# A nanobody against a helical face of a DUF892 protein

The surface this nanobody covers is mostly helical and mixes exposed hydrophobic side chains with polar and charged ones. It belongs to a DUF892 family protein from Chloroflexota, and the sequence shown may be one domain of that protein. All structures and binding effects described here come from computation, not measurement.

Target: MTHENSVALLTQFVKAHLERLVLLREFRKTVDDPYFKSALSFTIEDTQEAIARASSRLRQLGEIATSKISDETSEKLLRQGSTRRTPADKIRFVHKGLVMQMAWYDTYVKALRDDPDTQATLVALAEQARLRLERWENMMDELKVSPDKSV

Starting nanobody: QVQLQESGGGSVQAGGSLTLSCAASGYTSSIINMGWFRQAPGKENEGVAAILTFSDETTYADSVKGRFTISRDNAKDTVYLRMNSLKPEDTAIYYCASNFPLGFFPASVEYWGQGTQVTVSS

The predicted pose of the binder on its target:
Amino acid sequence: MTHENSVALLTQFVKAHLERLVLLREFRKTVDDPYFKSALSFTIEDTQEAIARASSRLRQLGEIATSKISDETSEKLLRQGSTRRTPADKIRFVHKGLVMQMAWYDTYVKALRDDPDTQATLVALAEQARLRLERWENMMDELKVSPDKSV
Amino acid sequence: QVQLQESGGGSVQAGGSLTLSCAASGYTSSIINMGWFRQAPGKENEGVAAILTFSDETTYADSVKGRFTISRDNAKDTVYLRMNSLKPEDTAIYYCASNFPLGFFPASVEYWGQGTQVTVSS
């Protein structure tokens, strides 16, 4: 049960981050502003590192992490991303995702209290995600882009 | 495969309460979380609440915290969304969902229900 739960959450973590890479890479292709493009490049690399750390823990648990998402899911994500037409809309869309990601970490860390080694992995990833959000918000301040109001 | 069936939608006046149910069937042992998304007219699909089936840890969208409660029954194949202090802006089609990251990303949802309408009048 504890092993199966840790594997399920890490697998879900890897899948979610692979899906985020689809959007980030697409936005990087279409954005001209060098600061925004550089922030996307850094965020892509940072997300790849998070996937690698979660995948390493999965291998320690005897599992193989997925490295791809389905073509159907990629098409849905790209269609959703395409409705963000301006650079500011893209920046806000990524920001909303990063804010929501923090709720994932909080909930997953709590759920893994019976597997302290996997929990420690998620705690480290949560700190990395917090810094990622701070960096993105600093860019938003520099570019004078305010966040969308949460509902 | 997993099938999800919502029930309990309807109309209520502002300040009222409703409880939605979602029954899961099929390969329910593969379910690691269940929850609710909603889509209001002219708005994007957004996450509302989720529960992990193995630990009962929950998460909520900021807009519903303190008003909505997600729970599941002892049989572990049904989740409930108790919605209190309903506002007109809660009007939406509510969808049960399973096996999605707890960040409420709709494109990542593995299984969707058919949806149930909730209408909150002034």

Residues are numbered sequentially along each chain, not by an antibody scheme.

At the start, the binder's CDR1 lies against the target's N-terminal helix. CDR2 reaches from that helix to target Thr107, Lys110 and Ala111, and binder Glu57 forms a salt bridge with target Arg113. CDR3 spreads from target Trp104 across to Leu23 and Leu77, while binder framework residue Glu44 pairs with target Arg84. Each mutant is built on the running best and compared with it.

## CDR1 and CDR3 along the N-terminal helix

The first mutant combines Ile32 to Val in CDR1 with Phe105 to Pro in CDR3, and is predicted to reduce affinity. In the starting design, Ile32 rests against target Ala8 and Gln12, and Phe105 against target Leu23 and Leu77. Valine shortens the first side chain, while proline removes an aromatic ring and constrains the loop. The mutant has no reliable placement on the target, so its contacts are unknown and neither substitution can be singled out.

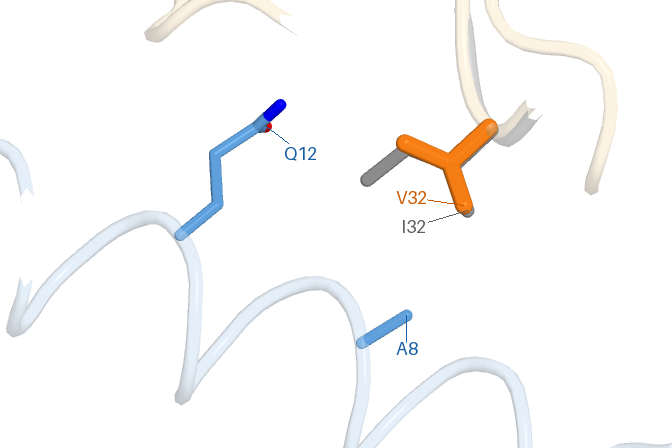
Ile32 to Val, overlaid on the earlier pose near target Ala8 and Gln12, with the old side chain gray, the new one orange and target residues blue. The close-ups each come from a single predicted structure, whose polar contacts are dashed; the text goes by what most predictions agree on, which may be fewer bonds.

The computed verdict on Phe100 to Gln with Pro101 to Phe is greatly reduced binding. In CDR3, the backbone of Phe100 hydrogen-bonds to target Gln12, and Pro101 sits against target Ala16. Glutamine could in principle keep a backbone bond, but replacing the neighbouring proline with a bulky residue may reshape the loop. That remains an inference, since the complex cannot be modelled with confidence.

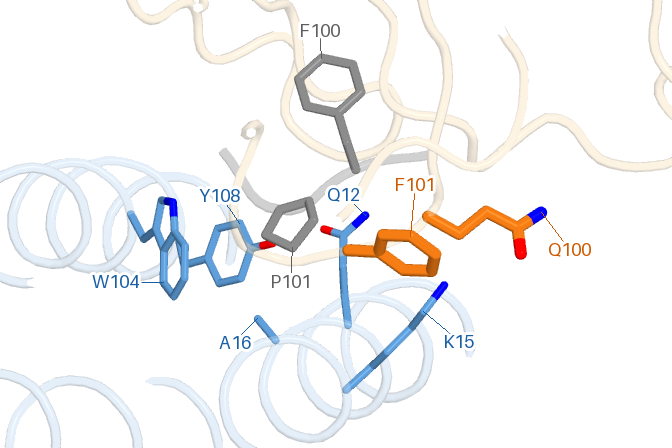
Phe100 to Gln and Pro101 to Phe, overlaid on the earlier pose with target Gln12, Lys15, Ala16, Trp104 and Tyr108.

With Leu52 to Val in CDR2 and Pro101 to Leu, predicted binding is weakened relative to the running best. Leu52 normally touches target Thr107, and valine has less reach. Leucine at 101 keeps hydrophobic character beside target Ala16 but gives up the proline's rigidity. The mutant's position is uncertain, and either substitution could be responsible.

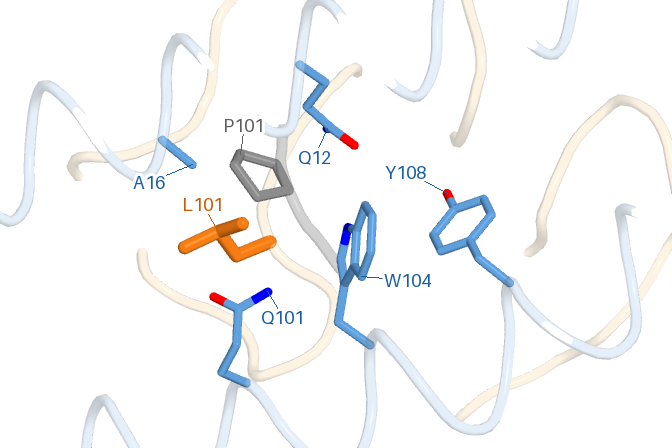
Pro101 to Leu, with target Gln12, Ala16, Trp104 and Tyr108.

## CDR2 between target Leu9 and Ala111

If the binder carries Leu52 to Gln alone, it is expected to bind less strongly. The substitution puts an amide where leucine meets target Thr107, close to target Leu9 and Tyr108. No dependable pose emerges, but a plausible reading is that this largely nonpolar spot suits leucine in both shape and chemistry.

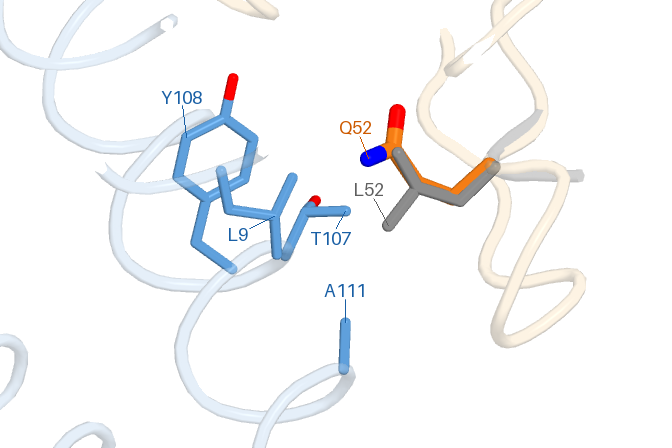
Leu52 to Gln, overlaid on the earlier pose with target Leu9, Thr107, Tyr108 and Ala111.

The Phe54 to Leu mutant is predicted to lose affinity. Phe54 spans target Asn5, Leu9 and Ala111, linking the N-terminal helix to a part of the target distant in sequence. Leucine is also hydrophobic, so the loss suggests that the size and flat shape of the ring matter, although the model cannot settle where this mutant sits.

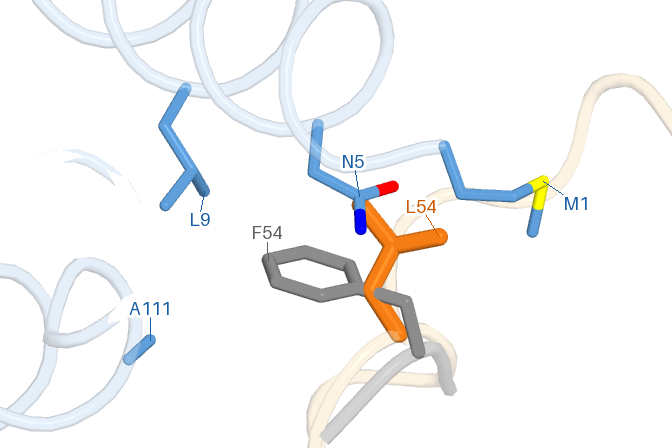
Phe54 to Leu, overlaid on the earlier pose with target Met1, Asn5, Leu9 and Ala111.

Asn33 to Ser in CDR1, together with Phe54 to Tyr, is an affinity-reducing change in the model. Asn33 only grazes target Gln12. Tyrosine keeps the ring at 54 but adds a hydroxyl that may be hard to accommodate near target Leu9 and Ala111. With both substitutions present and no trustworthy complex, the cause stays open.

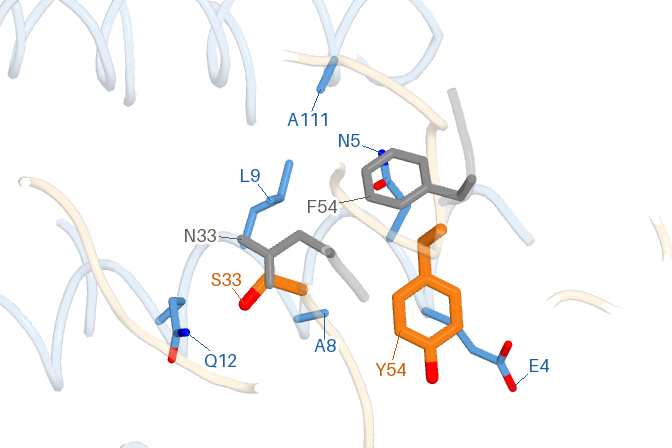
Asn33 to Ser and Phe54 to Tyr, with target Asn5, Ala8, Leu9, Gln12 and Ala111.

For Ser55 to Asn, the predicted verdict is reduced binding. Ser55 lies against target Ala111, and the larger asparagine may crowd that close approach. The binding geometry is unresolved, so no clash is actually demonstrated. The starting design remains the running best.

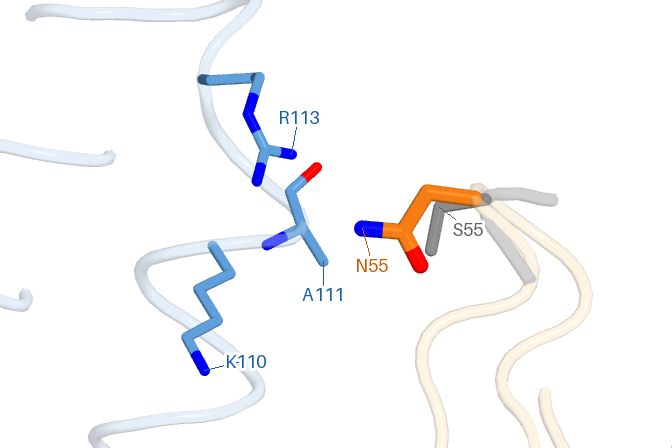
Ser55 to Asn, overlaid on the earlier pose with target Lys110, Ala111 and Arg113.

## CDR3 and position 59, from target Trp104 to Leu23

With Gly103 to Met in CDR3, computed binding is greatly improved relative to the running best. The glycine only brushes target Met100 and Trp104, whereas methionine lies against the Trp104 indole. A flexible, nonpolar side chain probably covers hydrophobic surface that glycine leaves open. The gain belongs to this single substitution, and the mutant becomes the running best.

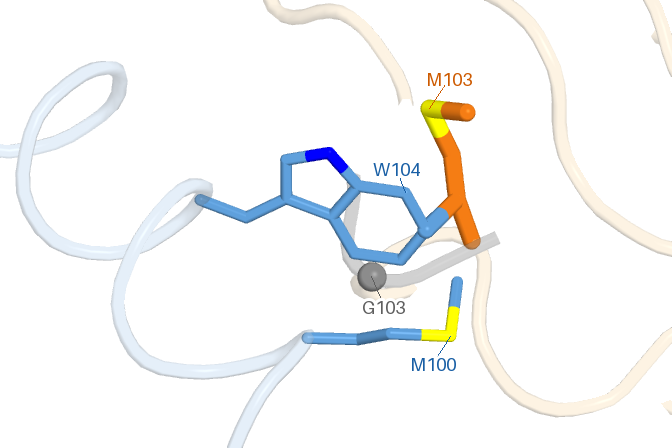
Gly103 to Met, with target Met100 and Trp104.

If the binder then takes Phe105 to Lys, it is predicted to bind far less strongly. In the running best, Phe105 nestles among target Glu19, Arg20, Leu23 and Leu77. Lysine might seem a partner for Glu19, but it also brings positive charge near Arg20 and withdraws the ring from the leucines. No credible pose is found, and the loss of a well-fitted hydrophobic group is a likely explanation.

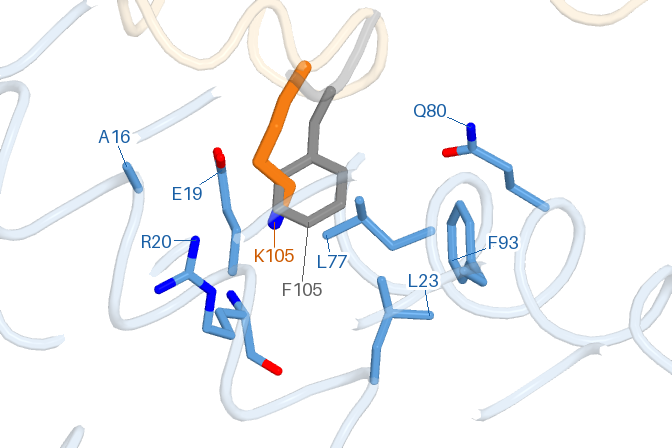
Phe105 to Lys, overlaid on the earlier pose with target Glu19, Arg20, Leu23, Leu77 and Phe93.

The Thr59 to Gln mutant, in CDR2, is expected to lose affinity. Threonine touches target Trp104, while glutamine contacts target Ala103 instead. A long polar side chain seems a poor match for this nonpolar stretch of helix.

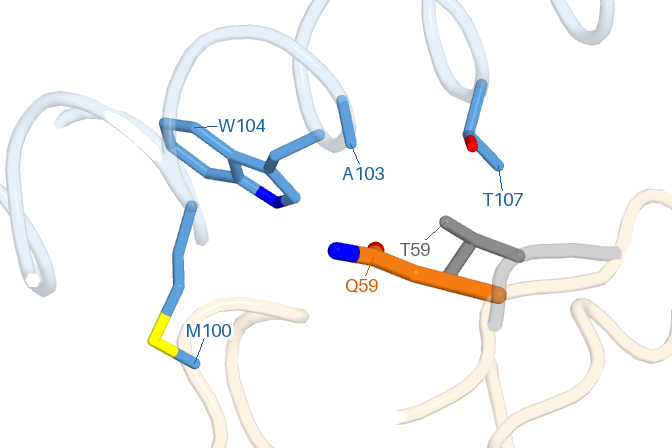
Thr59 to Gln, with target Met100, Ala103, Trp104 and Thr107.

Thr59 to Met, paired with Phe104 to Leu in CDR3, is a predicted affinity-enhancing change. Met59 keeps the contact with target Trp104 and extends to target Met100. Leu104 retains the phenylalanine's contacts with target Phe93 and Met100, trades Gly97 for Lys96, and makes a backbone hydrogen bond to target Gln80.

Elsewhere, binder Phe105 reaches target Phe93 and the backbone of binder Ser108 bonds to target Lys15, while the backbone bond from binder Thr58 to target Thr107 disappears. The nonpolar surfaces may fit together better, but the credit cannot be divided. Both substitutions are carried forward.

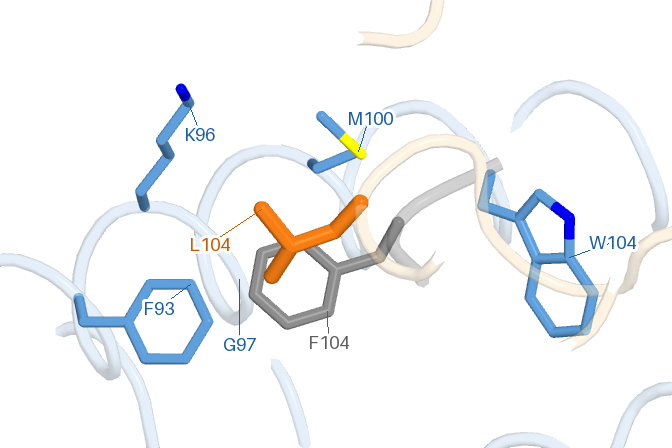
Phe104 to Leu, with target Phe93, Lys96, Gly97, Met100 and Trp104.

## CDR2 and CDR3 across the helical face

The modelled verdict on Leu52 to Phe with Phe54 to Thr is sharply reduced binding. Leu52 now fits among target Leu9, Thr107 and Tyr108, and Phe54 still spans target Asn5, Leu9 and Ala111. The pair may overfill the first site and underfill the second, though the mutant cannot be placed reliably enough to tell.

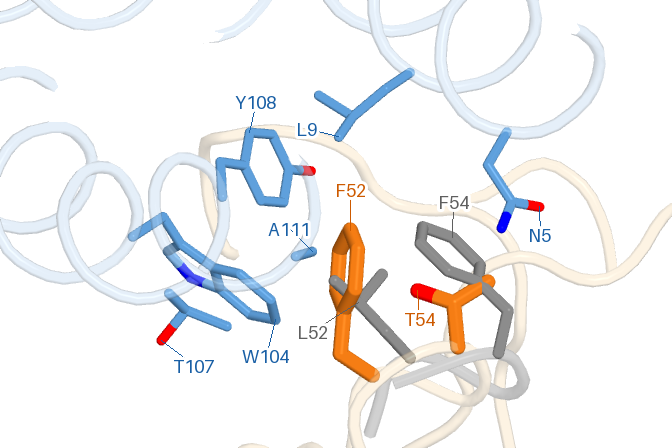
Leu52 to Phe and Phe54 to Thr, with target Asn5, Leu9, Thr107, Tyr108 and Ala111.

With Thr58 to Ala in CDR2, predicted binding is essentially unchanged relative to the running best. Both residues make only marginal contact with target Thr107, which suggests that this side chain contributes little. The running best keeps its threonine.

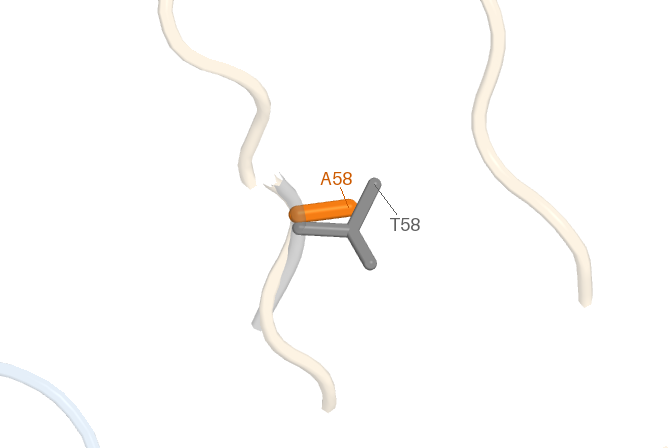
Thr58 to Ala, with no target residue close enough to be drawn.

If the binder carries both Phe54 to Tyr and Phe105 to Tyr, it is expected to bind less strongly. Tyr54 leaves target Leu9 and Ala111 and lies along Met1, Glu4, Asn5 and Ala8, so it no longer bridges the two parts of the target. Tyr105 holds target Glu19, Leu23 and Leu77 but loses Phe93. Each ring gives up hydrophobic contact, perhaps to accommodate its hydroxyl, but their separate costs are unknown.

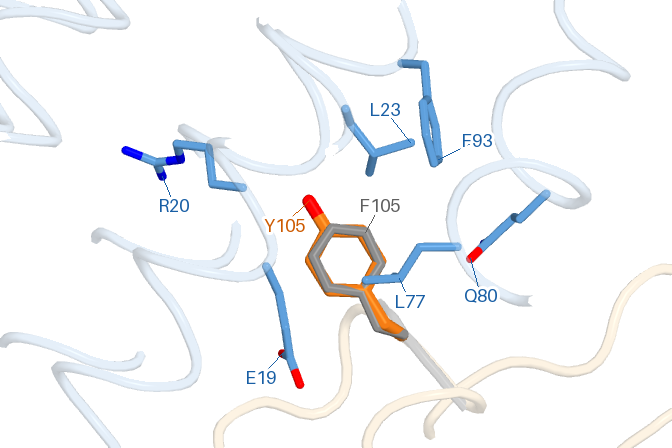
Phe105 to Tyr, with target Glu19, Arg20, Leu23, Leu77 and Phe93.

The mutant with Asp56 to Asn in CDR2 and Leu102 to Ser in CDR3 is predicted to gain affinity. Neither residue at 56 contacts the target consistently. Leu102 rests on target Trp104, whereas serine only skims Trp104 and Glu19.

Binder Ala50 and Phe100 now meet that tryptophan, and the Thr58 backbone bond to target Thr107 returns. In exchange, the backbone bonds from binder Pro101 to target Trp104 and from binder Ser108 to target Lys15 are lost, as is the contact of binder Ala107 with target Leu77. A smaller residue at 102 may let the loops resettle around the tryptophan, but removing the charge at 56 could also matter. This mutant becomes the running best.

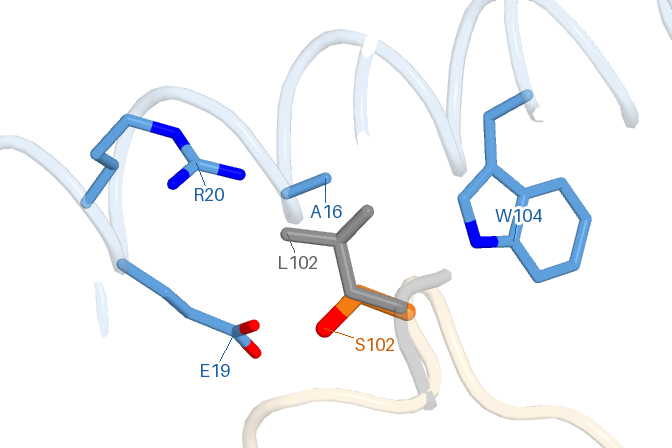
Leu102 to Ser, with target Ala16, Glu19, Arg20 and Trp104.

Glu57 to Asp with Met59 to Thr is computed to be roughly affinity-neutral. Asp57 preserves the salt bridge to target Arg113 and the contacts with Lys110 and Ala111, and adds a hydrogen bond to the Ala111 backbone. Thr59 gives up target Met100 and Trp104, keeps Ala103 and hydrogen-bonds to Thr107. Binder Met103 regains target Trp104, while binder Leu52 loses target Tyr108. The gains and losses may balance, and the running best stays as it is.

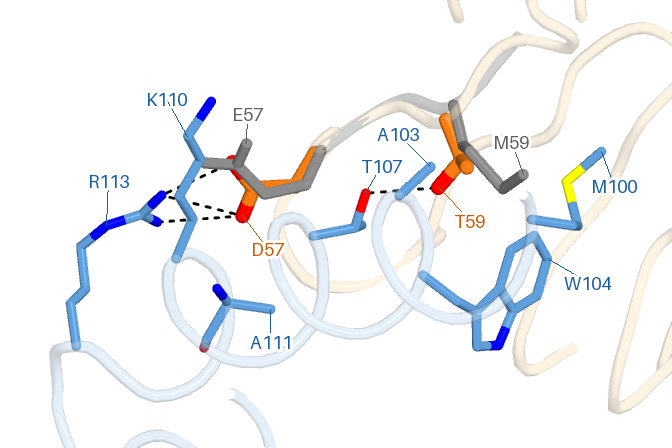
Glu57 to Asp and Met59 to Thr, with target Met100, Ala103, Trp104, Thr107, Lys110, Ala111 and Arg113.

The predicted verdict on Pro101 to Ala with Leu104 to Pro is greatly reduced binding. Ala101 keeps target Lys15 and Ala16 but loses Gln12. Pro104 retains the backbone bond to target Gln80 and the contact with Met100, but no longer reaches Phe93 or Lys96. Binder Phe105 loses target Glu19 and Arg20, and the Thr58 backbone bond goes, although binder Ala107 recovers target Leu77. Removing one proline and introducing another probably distorts CDR3, and the pair is not kept.

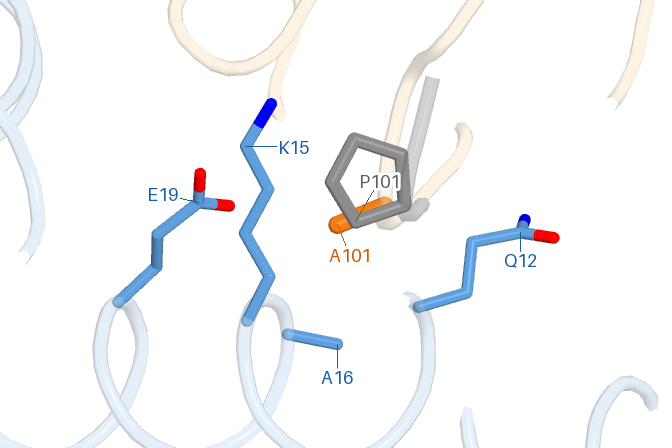
Pro101 to Ala, with target Gln12, Lys15, Ala16 and Glu19.

## The whole interface

The best design overall carries Asp56 to Asn, Thr59 to Met, Leu102 to Ser, Gly103 to Met and Phe104 to Leu. It is predicted to bind far better than the start, and its interface is modelled with confidence.

Final nanobody: QVQLQESGGGSVQAGGSLTLSCAASGYTSSIINMGWFRQAPGKENEGVAAILTFSNETMYADSVKGRFTISRDNAKDTVYLRMNSLKPEDTAIYYCASNFPSMLFPASVEYWGQGTQVTVSS

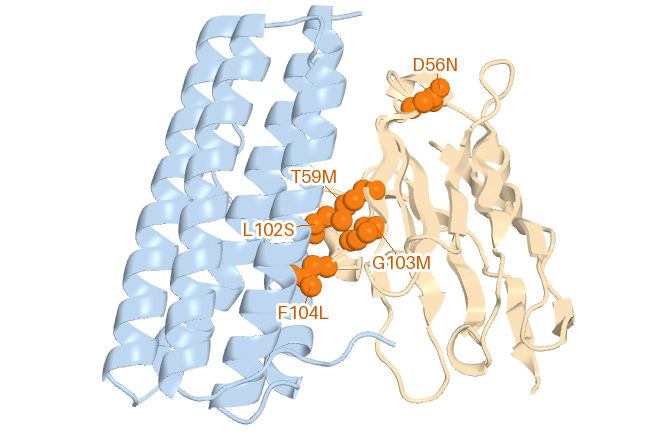
The final complex, with the target pale blue, the binder pale orange and the side chains that differ from the start as orange spheres.

The predictions favor nonpolar coverage of target Met100 and Trp104. Methionine at binder position 103 is the only gain traced to a single substitution, and in the final model it lies against Met100 while binder Ala50, Met59 and Phe100 cover Trp104. Leu104 extends the coverage to target Phe93. Position 59 disfavors glutamine, but threonine serves about as well as methionine when paired with Asp57. Position 102 can be small, at least alongside Asn56.

On either side, the predictions favor keeping Leu52 and Phe54 near target Leu9, a small residue at 55, Pro101 against the N-terminal helix, and Phe105 against target Leu23 and Leu77. Every mutant altering these positions is predicted to bind worse, though the evidence for Pro101 comes only from paired substitutions. The final model also retains acidic residues at 44 and 57 facing target Arg84 and Arg113, and a hydrogen bond from binder Ser108 to target Glu19.

The changes to avoid, by these predictions, are polar or charged replacements at 52 and 105, a smaller side chain at 54 and, less certainly, tyrosine in place of Phe54 or Phe105 and new prolines in CDR3.